Designing an antibody against a DUF4327 family protein

The target is a DUF4327 family protein from Cyanobacteriota.

Target sequence: MNQQVIHPMVKLQRHVRSLVDSKIVKPNDSIWKIAFLYGDEWQFWKKELQEFEFSMQDPISELLAVEAWDEE

Starting antibody Fv, numbered sequentially along each chain: VH: EVKLEESGGGLVQPGGSMKLSCVASGIDFSDAMMSWVRQSPEKGLEWVAEIYSNTPPSATHYAASVKGRFTISRDDSKSSVYLQMNNLRPEDTGIYYCTTYDDDHISKIYWGQGTSLTVSS VL: DIVLTQSPASLAVSLGQRATISCRASESISTLGRNQLNWFQQRPGQPPKLLIYAASKLASGVPARFSGSGSGTDFSLNIHPMEEDDTAMYFCQQYLKDPFTFGGGTKLEIK

This is the structural model for those sequences.
């Protein structure tokens, strides 16, 4: 039924890229800046990020540079 | 339980220097972002500086009113954040709070009790 | 910088009545379908305490007589019914863009 199943992290990347384009955050800012904006939803995304070995301190640009997510 | 304890405040003359310290416990300090927020009757609450837990170079940001005069730093081995304040002005007078956020529950912000700084001749 | 303007600066309310404090932002502080606004309470001699986040969501342990509303640039904190322990300063804060900024504060007292 679903024509397109996209990895959840692609959705995060799209939202974060929009935030950068809107100049709300900068590419060299820490992922903490995104966490503040997501609020109580962040715990969910933090767990996803940790599975791909990201940490809160990492720059947003490293998150945006990922071209493919492997969830196996 | 998260605790933030500030120290180092006091009375100083204009043009002087002071270093504030904040010791954190009950958090994973290596992942923490740390901030200083000050409060005065004239200006209310004002964000001063922040530091993320990035390894060098650490991302630091400053309010325009203190940029070039204040330096935020951290020592993760001591679970401590510092604020070096140079060329102090009467406008810097206030209570300085150390703050941090819970990295799992971002809506939880923790404040210390504050340390008082008075810049007066 | 995003300027937050609170009103009134001072407010006296009878026990059991409604207190309303407003906060206006100089530009929209909405993104990701969320309003990036906190409300803090500060009792005399204490640090600020978070009451409301995301403009309308109650922080843990905060009584339901506190509520927040608004979107975009115009926000309100409501306290109903007013109780003796609510005598304090109240601040709004935006966390959309650096630097995070605070409103000037509202002193709330029992009439």
């Amino acid at each position: 039924m679903n024509q397109q199943v996209i990895h959840p992290m692609v959705k995060l990347q799209r939202h974060v890229r929009s935030l950068v384009d809107s100049k709300i955050v900068k590419p060299n800012d820490s992922i903490w800046k995104i966490a503040f904006l997501y609020g109580d939803e962040w715990q969910f995304w933090k767990k996803e990020l940790q599975e791909f070995e990201f940490s809160m301190q990492d720059p947003i640009s490293e998150l945006l540079a990922v071209e493919a997510w492997d969830e196996e | 339980e998260v605790k933030l304890e500030e120290s180092g405040g006091g009375l100083v003359q204009p043009g002087g220097s002071m270093k504030l310290s904040c010791v954190a416990s009950g958090i994973d300090f290596s992942d923490a972002m740390m901030s200083w927020v000050r409060q005065s009757p004239e200006k209310g609450l004002e964000w001063v500086a922040e530091i993320y837990s990035n390894t060098p170079p650490s991302a630091t940001h400053y309010a325009a009113s203190v940029k070039g005069r204040f330096t935020i730093s951290r020592d993760d081995s001591k679970s401590s954040v510092y604020l070096q304040m140079n060329n102090l002005r009467p406008e810097d007078t206030g209570i300085y709070y150390c703050t941090t956020y819970d990295d799992d529950h971002i809506s939880k912000i923790y404040w210390g009790q504050g340390t008082s700084l008075t810049v007066s001749s | 910088d995003i300027v937050l303007t609170q009103s009134p600066a001072s407010l006296a309310v009878s026990l059991g009545q409604r207190a309303t404090i407003s906060c206006r932002a100089s530009e929209s502080i909405s993104t990701l379908g969320r309003n990036q606004l906190n409300w803090f309470q500060q009792r005399p001699g204490q640090p600020p305490k978070l009451l409301i986040y995301a403009a309308s969501k109650l922080a843990s342990g905060v009584p339901a007589r506190f509520s927040g509303s608004g979107s975009g640039t115009d926000f309100s904190l409501n306290i109903h019914p007013m109780e003796e322990d609510d005598t304090a300063m109240y601040f709004c804060q935006q966390y959309l863009k650096d630097p995070f900024t605070f409103g000037g504060g509202t002193k709330l007292e029992i009439k």

All structures and binding effects described here come from computation, and none from experiment.

What happens when H:tyrosine 52 goes to phenylalanine in heavy-chain loop CDR-H2, and L:glutamine 36 to serine in light-chain loop CDR-L1? The pair is predicted to be deleterious, so the starting design remains the reference, our best so far. H:Phe52 still lies against the target's Ser30, Trp32 and Lys33 (target residues carry no prefix), but lacks the hydroxyl to hydrogen bond with Lys33. The short L:Ser36 loses a hydrogen bond to the Leu37 backbone, and L:Thr31 and L:Leu32 also lose contact with Leu37. Either mutation could be responsible.

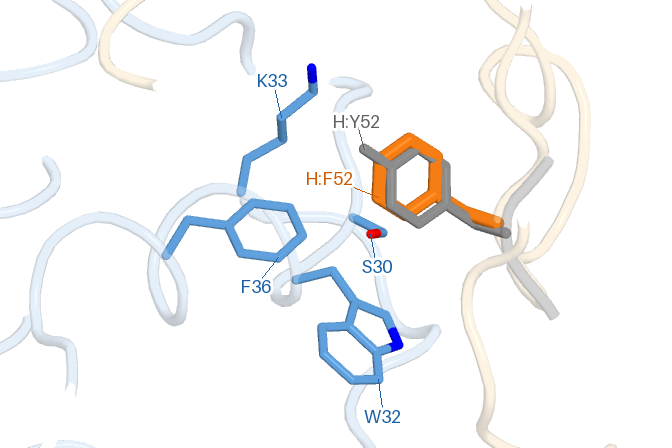
H:tyrosine 52 to phenylalanine near Ser30, Trp32 and Lys33, with the old side chain gray, the new one orange and target residues blue. Each close-up shows one of several predicted models, with close polar atoms joined by dashes; the text follows the consensus of the predictions, so the two can differ.

How does H:aspartate 31 to glutamate fare in CDR-H1? It is expected to enhance affinity, and this design becomes the reference. The backbone hydrogen bond to Trp32 stays, and the side chain now bonds to the backbone of Met56. Since the charge is unchanged, the extra length is the likely advantage.

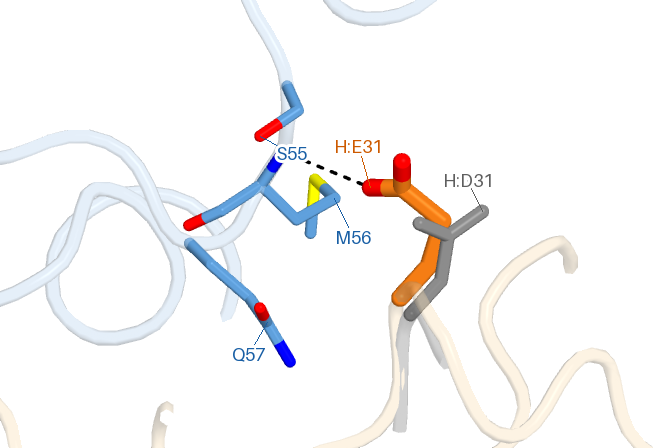
H:aspartate 31 to glutamate, with Ser55, Met56 and Gln57.

What about H:aspartate 104 to isoleucine in CDR-H3, with L:tyrosine 95 to phenylalanine in CDR-L3? Together they are predicted to be neutral, and neither is kept. H:Ile104 rests against Gln43 but gives up a backbone hydrogen bond there and a salt bridge to Lys46, while L:Phe95 loses steady contact with Phe36. Elsewhere, H:Glu50 and H:Tyr52 lose their polar bonds to Lys33, but new contacts form with Trp42, Met56 and Gln57. The gains and losses may cancel.

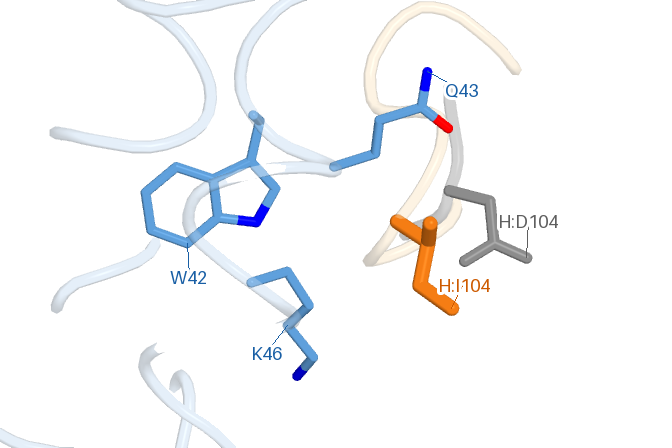
H:aspartate 104 to isoleucine, with Trp42, Gln43 and Lys46.

What if we combine H:asparagine 54 to aspartate in CDR-H2 with H:aspartate 103 to glutamate and H:isoleucine 106 to valine in CDR-H3? The combination is predicted to be beneficial, and all three enter the reference. Position H:54 makes no lasting target contact before or after. H:Glu103 keeps the aspartate's packing against Trp32 and its bonds to Lys46. H:Val106 still meets Trp32, Ala35, Gly39 and Trp42, though no longer Phe36. These contacts do not explain the gain, and no single mutation can claim it.

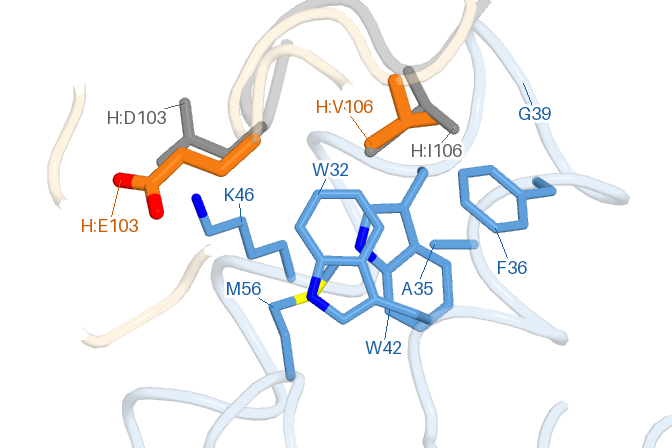
H:isoleucine 106 to valine and H:aspartate 103 to glutamate, with Trp32, Ala35, Phe36, Trp42 and Lys46.

What would you expect from H:methionine 33 to tryptophan in CDR-H1, H:aspartate 104 to glutamate, and L:aspartate 98 to serine in CDR-L3? They are expected to reduce affinity sharply and are dropped. H:Trp33 adds Lys33 to the methionine's contacts with Trp32 and Phe36, and H:Glu104 preserves the bonds to Gln43 and Lys46. L:Ser98 removes a negative charge near Asp29, but turns a salt bridge with Lys33 into a hydrogen bond. The lost charge pair or the tryptophan's bulk might be the cost.

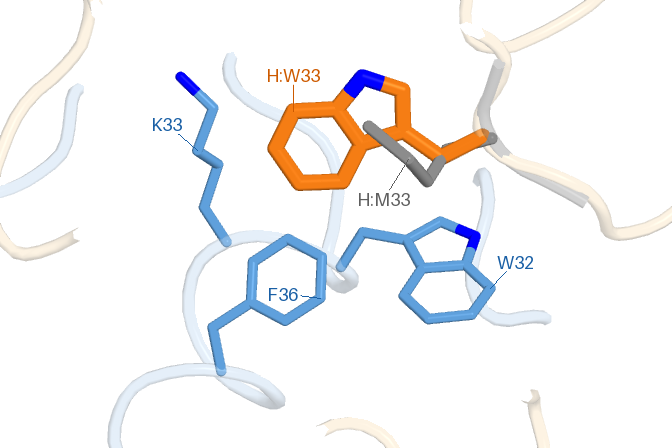
H:methionine 33 to tryptophan, with Trp32, Lys33 and Phe36.

What does H:tyrosine 101 to glutamate do in CDR-H3? It is predicted to be strongly deleterious, and the reference stands. The tyrosine ring lies against Trp32 and Phe36, whereas the mutant complex cannot be modelled reliably. A charged carboxylate is probably a poor partner for that aromatic surface, where it would have to shed water.

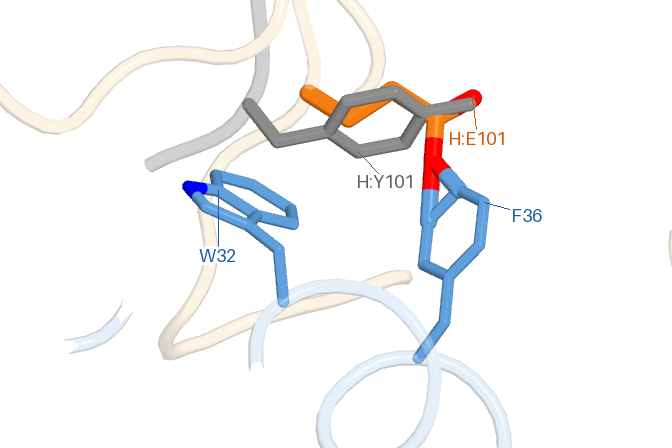
H:tyrosine 101 to glutamate, with Trp32 and Phe36.

And H:serine 53 to threonine, in CDR-H2? This is predicted to be neutral and is not carried forward. Both residues touch Gln57, and a backbone hydrogen bond to that glutamine simply passes from H:Ser30 to H:Glu31. The added methyl group seems to fit without contributing.

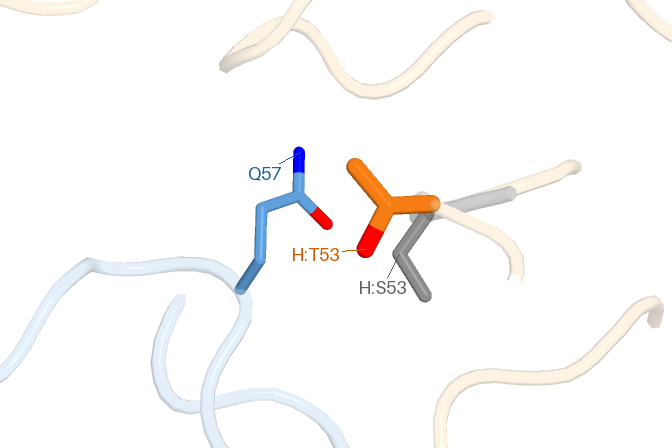
H:serine 53 to threonine, with Gln57.

How does the design respond to L:phenylalanine 100 to valine in CDR-L3? Affinity is expected to stay about the same, so the reference keeps phenylalanine. The ring reaches Phe36, while the smaller valine has no consistent target contact. That particular contact with Phe36 appears dispensable.

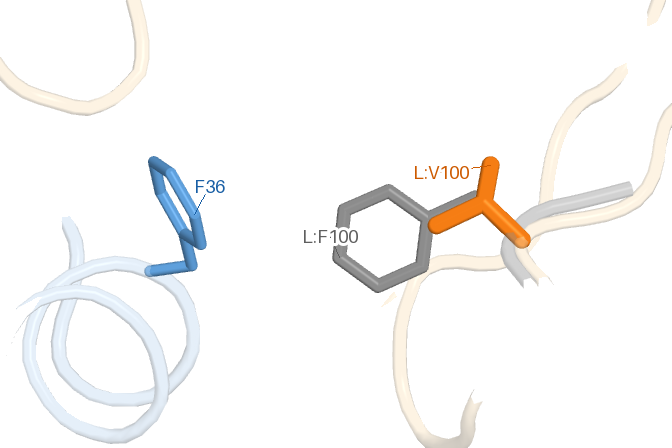
L:phenylalanine 100 to valine, with Phe36.

What follows from L:threonine 31 to isoleucine in CDR-L1? It is expected to reduce affinity greatly and is discarded. Isoleucine keeps the contact with Leu37 and adds Ile24, and other residues gain contacts with Phe36. However, L:Leu32 comes away from Leu37, and backbone hydrogen bonds disappear between L:Arg34 and Tyr38 and between H:Glu103 and Lys46. The larger, nonpolar side chain may shift the loop, so that a local gain disturbs the wider fit.

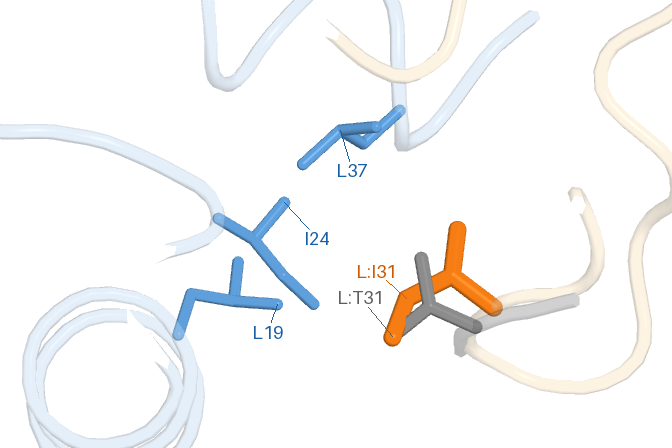
L:threonine 31 to isoleucine, with Leu19, Ile24 and Leu37.

What if H:tyrosine 52 goes to arginine, and L:leucine 32 to aspartate in CDR-L1? The pair is predicted to be highly deleterious, and neither stays. In the reference, the tyrosine covers Ser30, Trp32 and Lys33, and the leucine sits against Leu37 and Tyr38. The new arrangement is too uncertain to read. Plausibly arginine repels Lys33, or aspartate is ill suited to the hydrophobic patch.

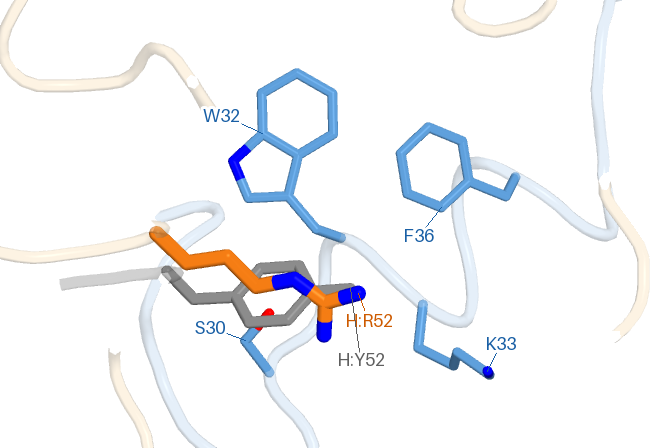
H:tyrosine 52 to arginine, with Ser30, Trp32 and Lys33.

Where do H:glutamate 31 to valine, H:valine 106 to phenylalanine and L:tyrosine 95 to phenylalanine lead? They are expected to reduce affinity, leaving the reference unchanged. H:Val31 cannot make the side-chain hydrogen bond to Met56. H:Phe106 gains contact with Phe36, which L:Phe95 this time retains. Nearby, H:Tyr101 leaves Trp32, and H:Tyr52 and H:Glu103 lose hydrogen bonds to Lys33 and Lys46, respectively. The ring at H:106 may crowd its neighbours, though its effect is not isolated.

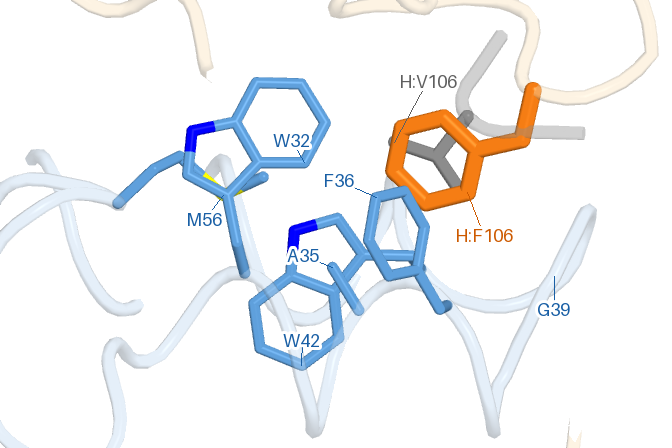
H:valine 106 to phenylalanine, with Trp32, Ala35, Phe36 and Trp42.

What about H:tyrosine 101 to leucine? It is predicted to be strongly deleterious, so tyrosine stays. Leucine touches Trp32 and Phe36 just as tyrosine does, so the partners alone offer no explanation. Taken with the glutamate result, this suggests that hydrophobicity is insufficient and that tyrosine's flat ring, perhaps with its hydroxyl, matters.

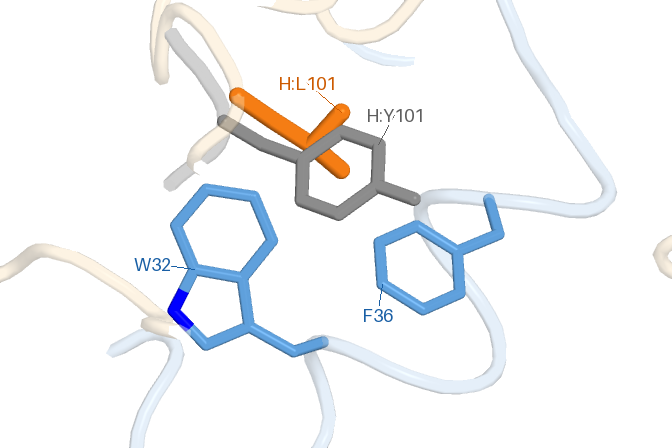
H:tyrosine 101 to leucine, with Trp32 and Phe36.

How does H:glutamate 50 to phenylalanine turn out in CDR-H2? It is expected to reduce affinity substantially and is not kept. The glutamate forms a salt bridge with Lys33, and the mutant yields no trustworthy placement on the target. Replacing the lysine's charge partner with a bulky, uncharged ring is the likely problem.

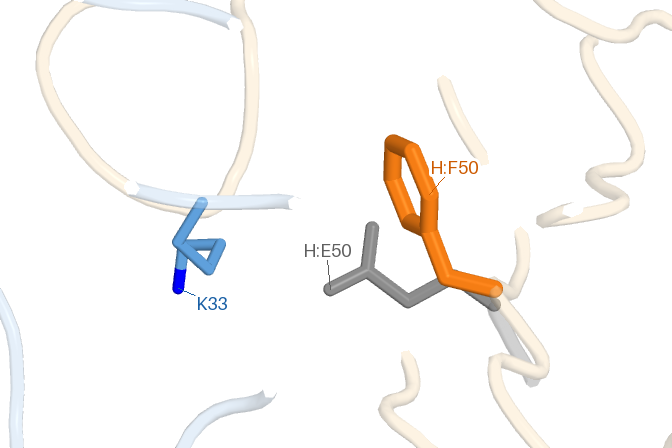
H:glutamate 50 to phenylalanine, with Lys33.

What comes of H:histidine 105 to aspartate in CDR-H3, with L:phenylalanine 100 to tryptophan? The pair is predicted to be beneficial and joins the reference. H:Asp105 gives up the histidine's hydrogen bond to Gln43, while L:Trp100 stays against Phe36. Elsewhere, H:Val106 gains contact with Phe36, framework residue H:His61 settles against Lys33, and Asp40 exchanges a hydrogen bond with L:Tyr53 for a salt bridge with L:Arg34. The benefit may lie in this wider adjustment, which either mutation could drive.

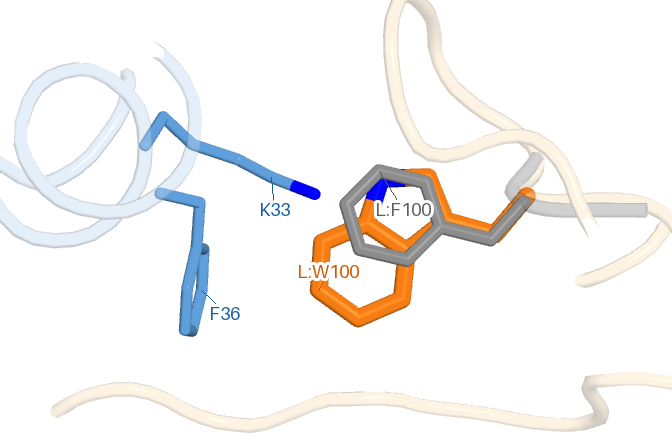
L:phenylalanine 100 to tryptophan, with Lys33 and Phe36.

What would you guess for H:glutamate 31 to methionine? It is predicted to be neutral, and glutamate is retained. The backbone hydrogen bond to Trp32 survives, while the side-chain bond, which in this reference goes to Ser55, is lost. Neither that bond nor the charge seems essential, consistent with length being what helps here.

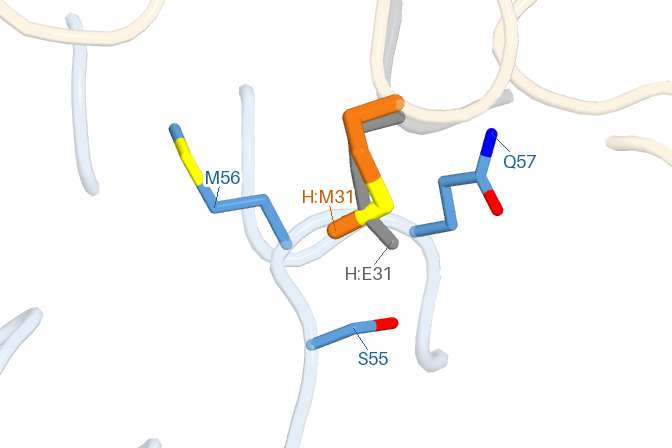
H:glutamate 31 to methionine, with Ser55, Met56 and Gln57.

What happens with H:glutamate 31 to aspartate, L:arginine 34 to tyrosine in CDR-L1, and L:tyrosine 95 to leucine? They are expected to reduce affinity steeply, and the reference holds. H:Asp31 loses the bond to Ser55, though it gains a backbone bond to Gln57. L:Tyr34 only grazes Leu37 and Tyr38, where arginine lies against Tyr38 and pairs with Asp40. L:Leu95 still meets Phe36, but some heavy-chain contacts with Asp29, Trp32 and Lys33 are lost. The missing salt bridge and the reversal of an earlier gain at H:31 may both contribute.

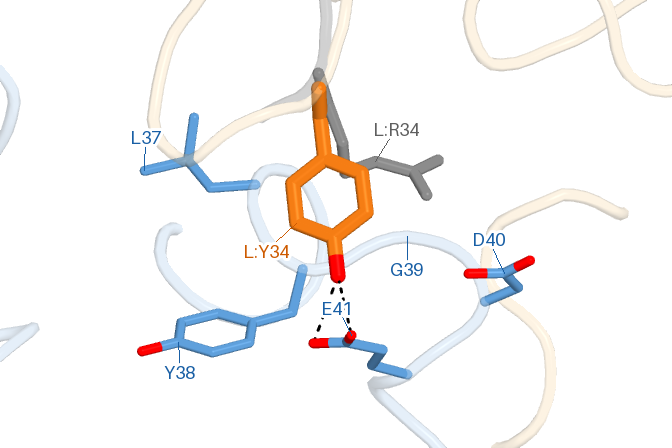
L:arginine 34 to tyrosine, with Leu37, Tyr38 and Asp40.

The best design overall therefore carries H:Glu31, H:Asp54, H:Glu103, H:Asp105, H:Val106 and L:Trp100, which together are expected to enhance affinity greatly over the start. Its interface is modelled with confidence.

Final sequence: VH: EVKLEESGGGLVQPGGSMKLSCVASGIDFSEAMMSWVRQSPEKGLEWVAEIYSDTPPSATHYAASVKGRFTISRDDSKSSVYLQMNNLRPEDTGIYYCTTYDEDDVSKIYWGQGTSLTVSS VL: DIVLTQSPASLAVSLGQRATISCRASESISTLGRNQLNWFQQRPGQPPKLLIYAASKLASGVPARFSGSGSGTDFSLNIHPMEEDDTAMYFCQQYLKDPWTFGGGTKLEIK

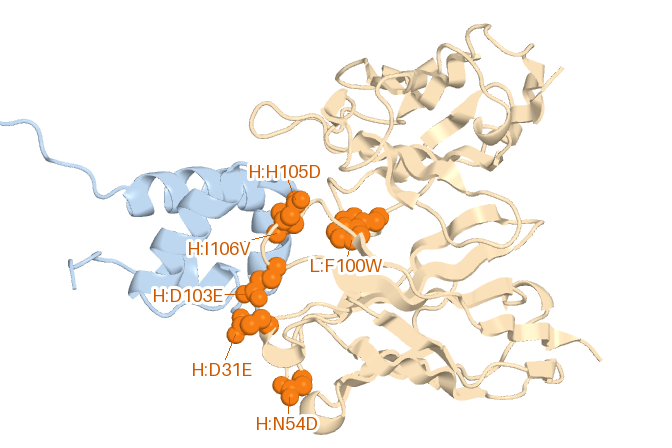
The whole final complex, with the target pale blue, the binder pale orange and side chains that differ from the start as orange spheres.

So what does this target want from a binder? The predictions favor close packing around Trp32 and Phe36, supplied by H:Tyr101, H:Met33, H:Tyr52 and a compact H:Val106. They favor acidic partners for the neighbouring lysines: H:Glu50 and L:Asp98 for Lys33, and H:Glu103 and the apparently more replaceable H:Asp104 for Lys46. In CDR-L1 they favor a small L:Thr31, with hydrophobic L:Leu32, positive L:Arg34 and hydrogen-bonding L:Gln36 engaging Leu37, Tyr38 and Asp40. A long side chain suits H:31, while H:53 and L:100 tolerate some variation.

The clearest predicted penalties, each from a single mutation, come from replacing the tyrosine at H:101, putting a ring in place of the acid at H:50, and enlarging L:31 to isoleucine. The combined mutations also suggest caution with bulky rings at H:33 and H:106 and with any loss of polar bonds to Lys33. Throughout, the predictions favor preserving the fit of the whole interface over adding contacts at one position.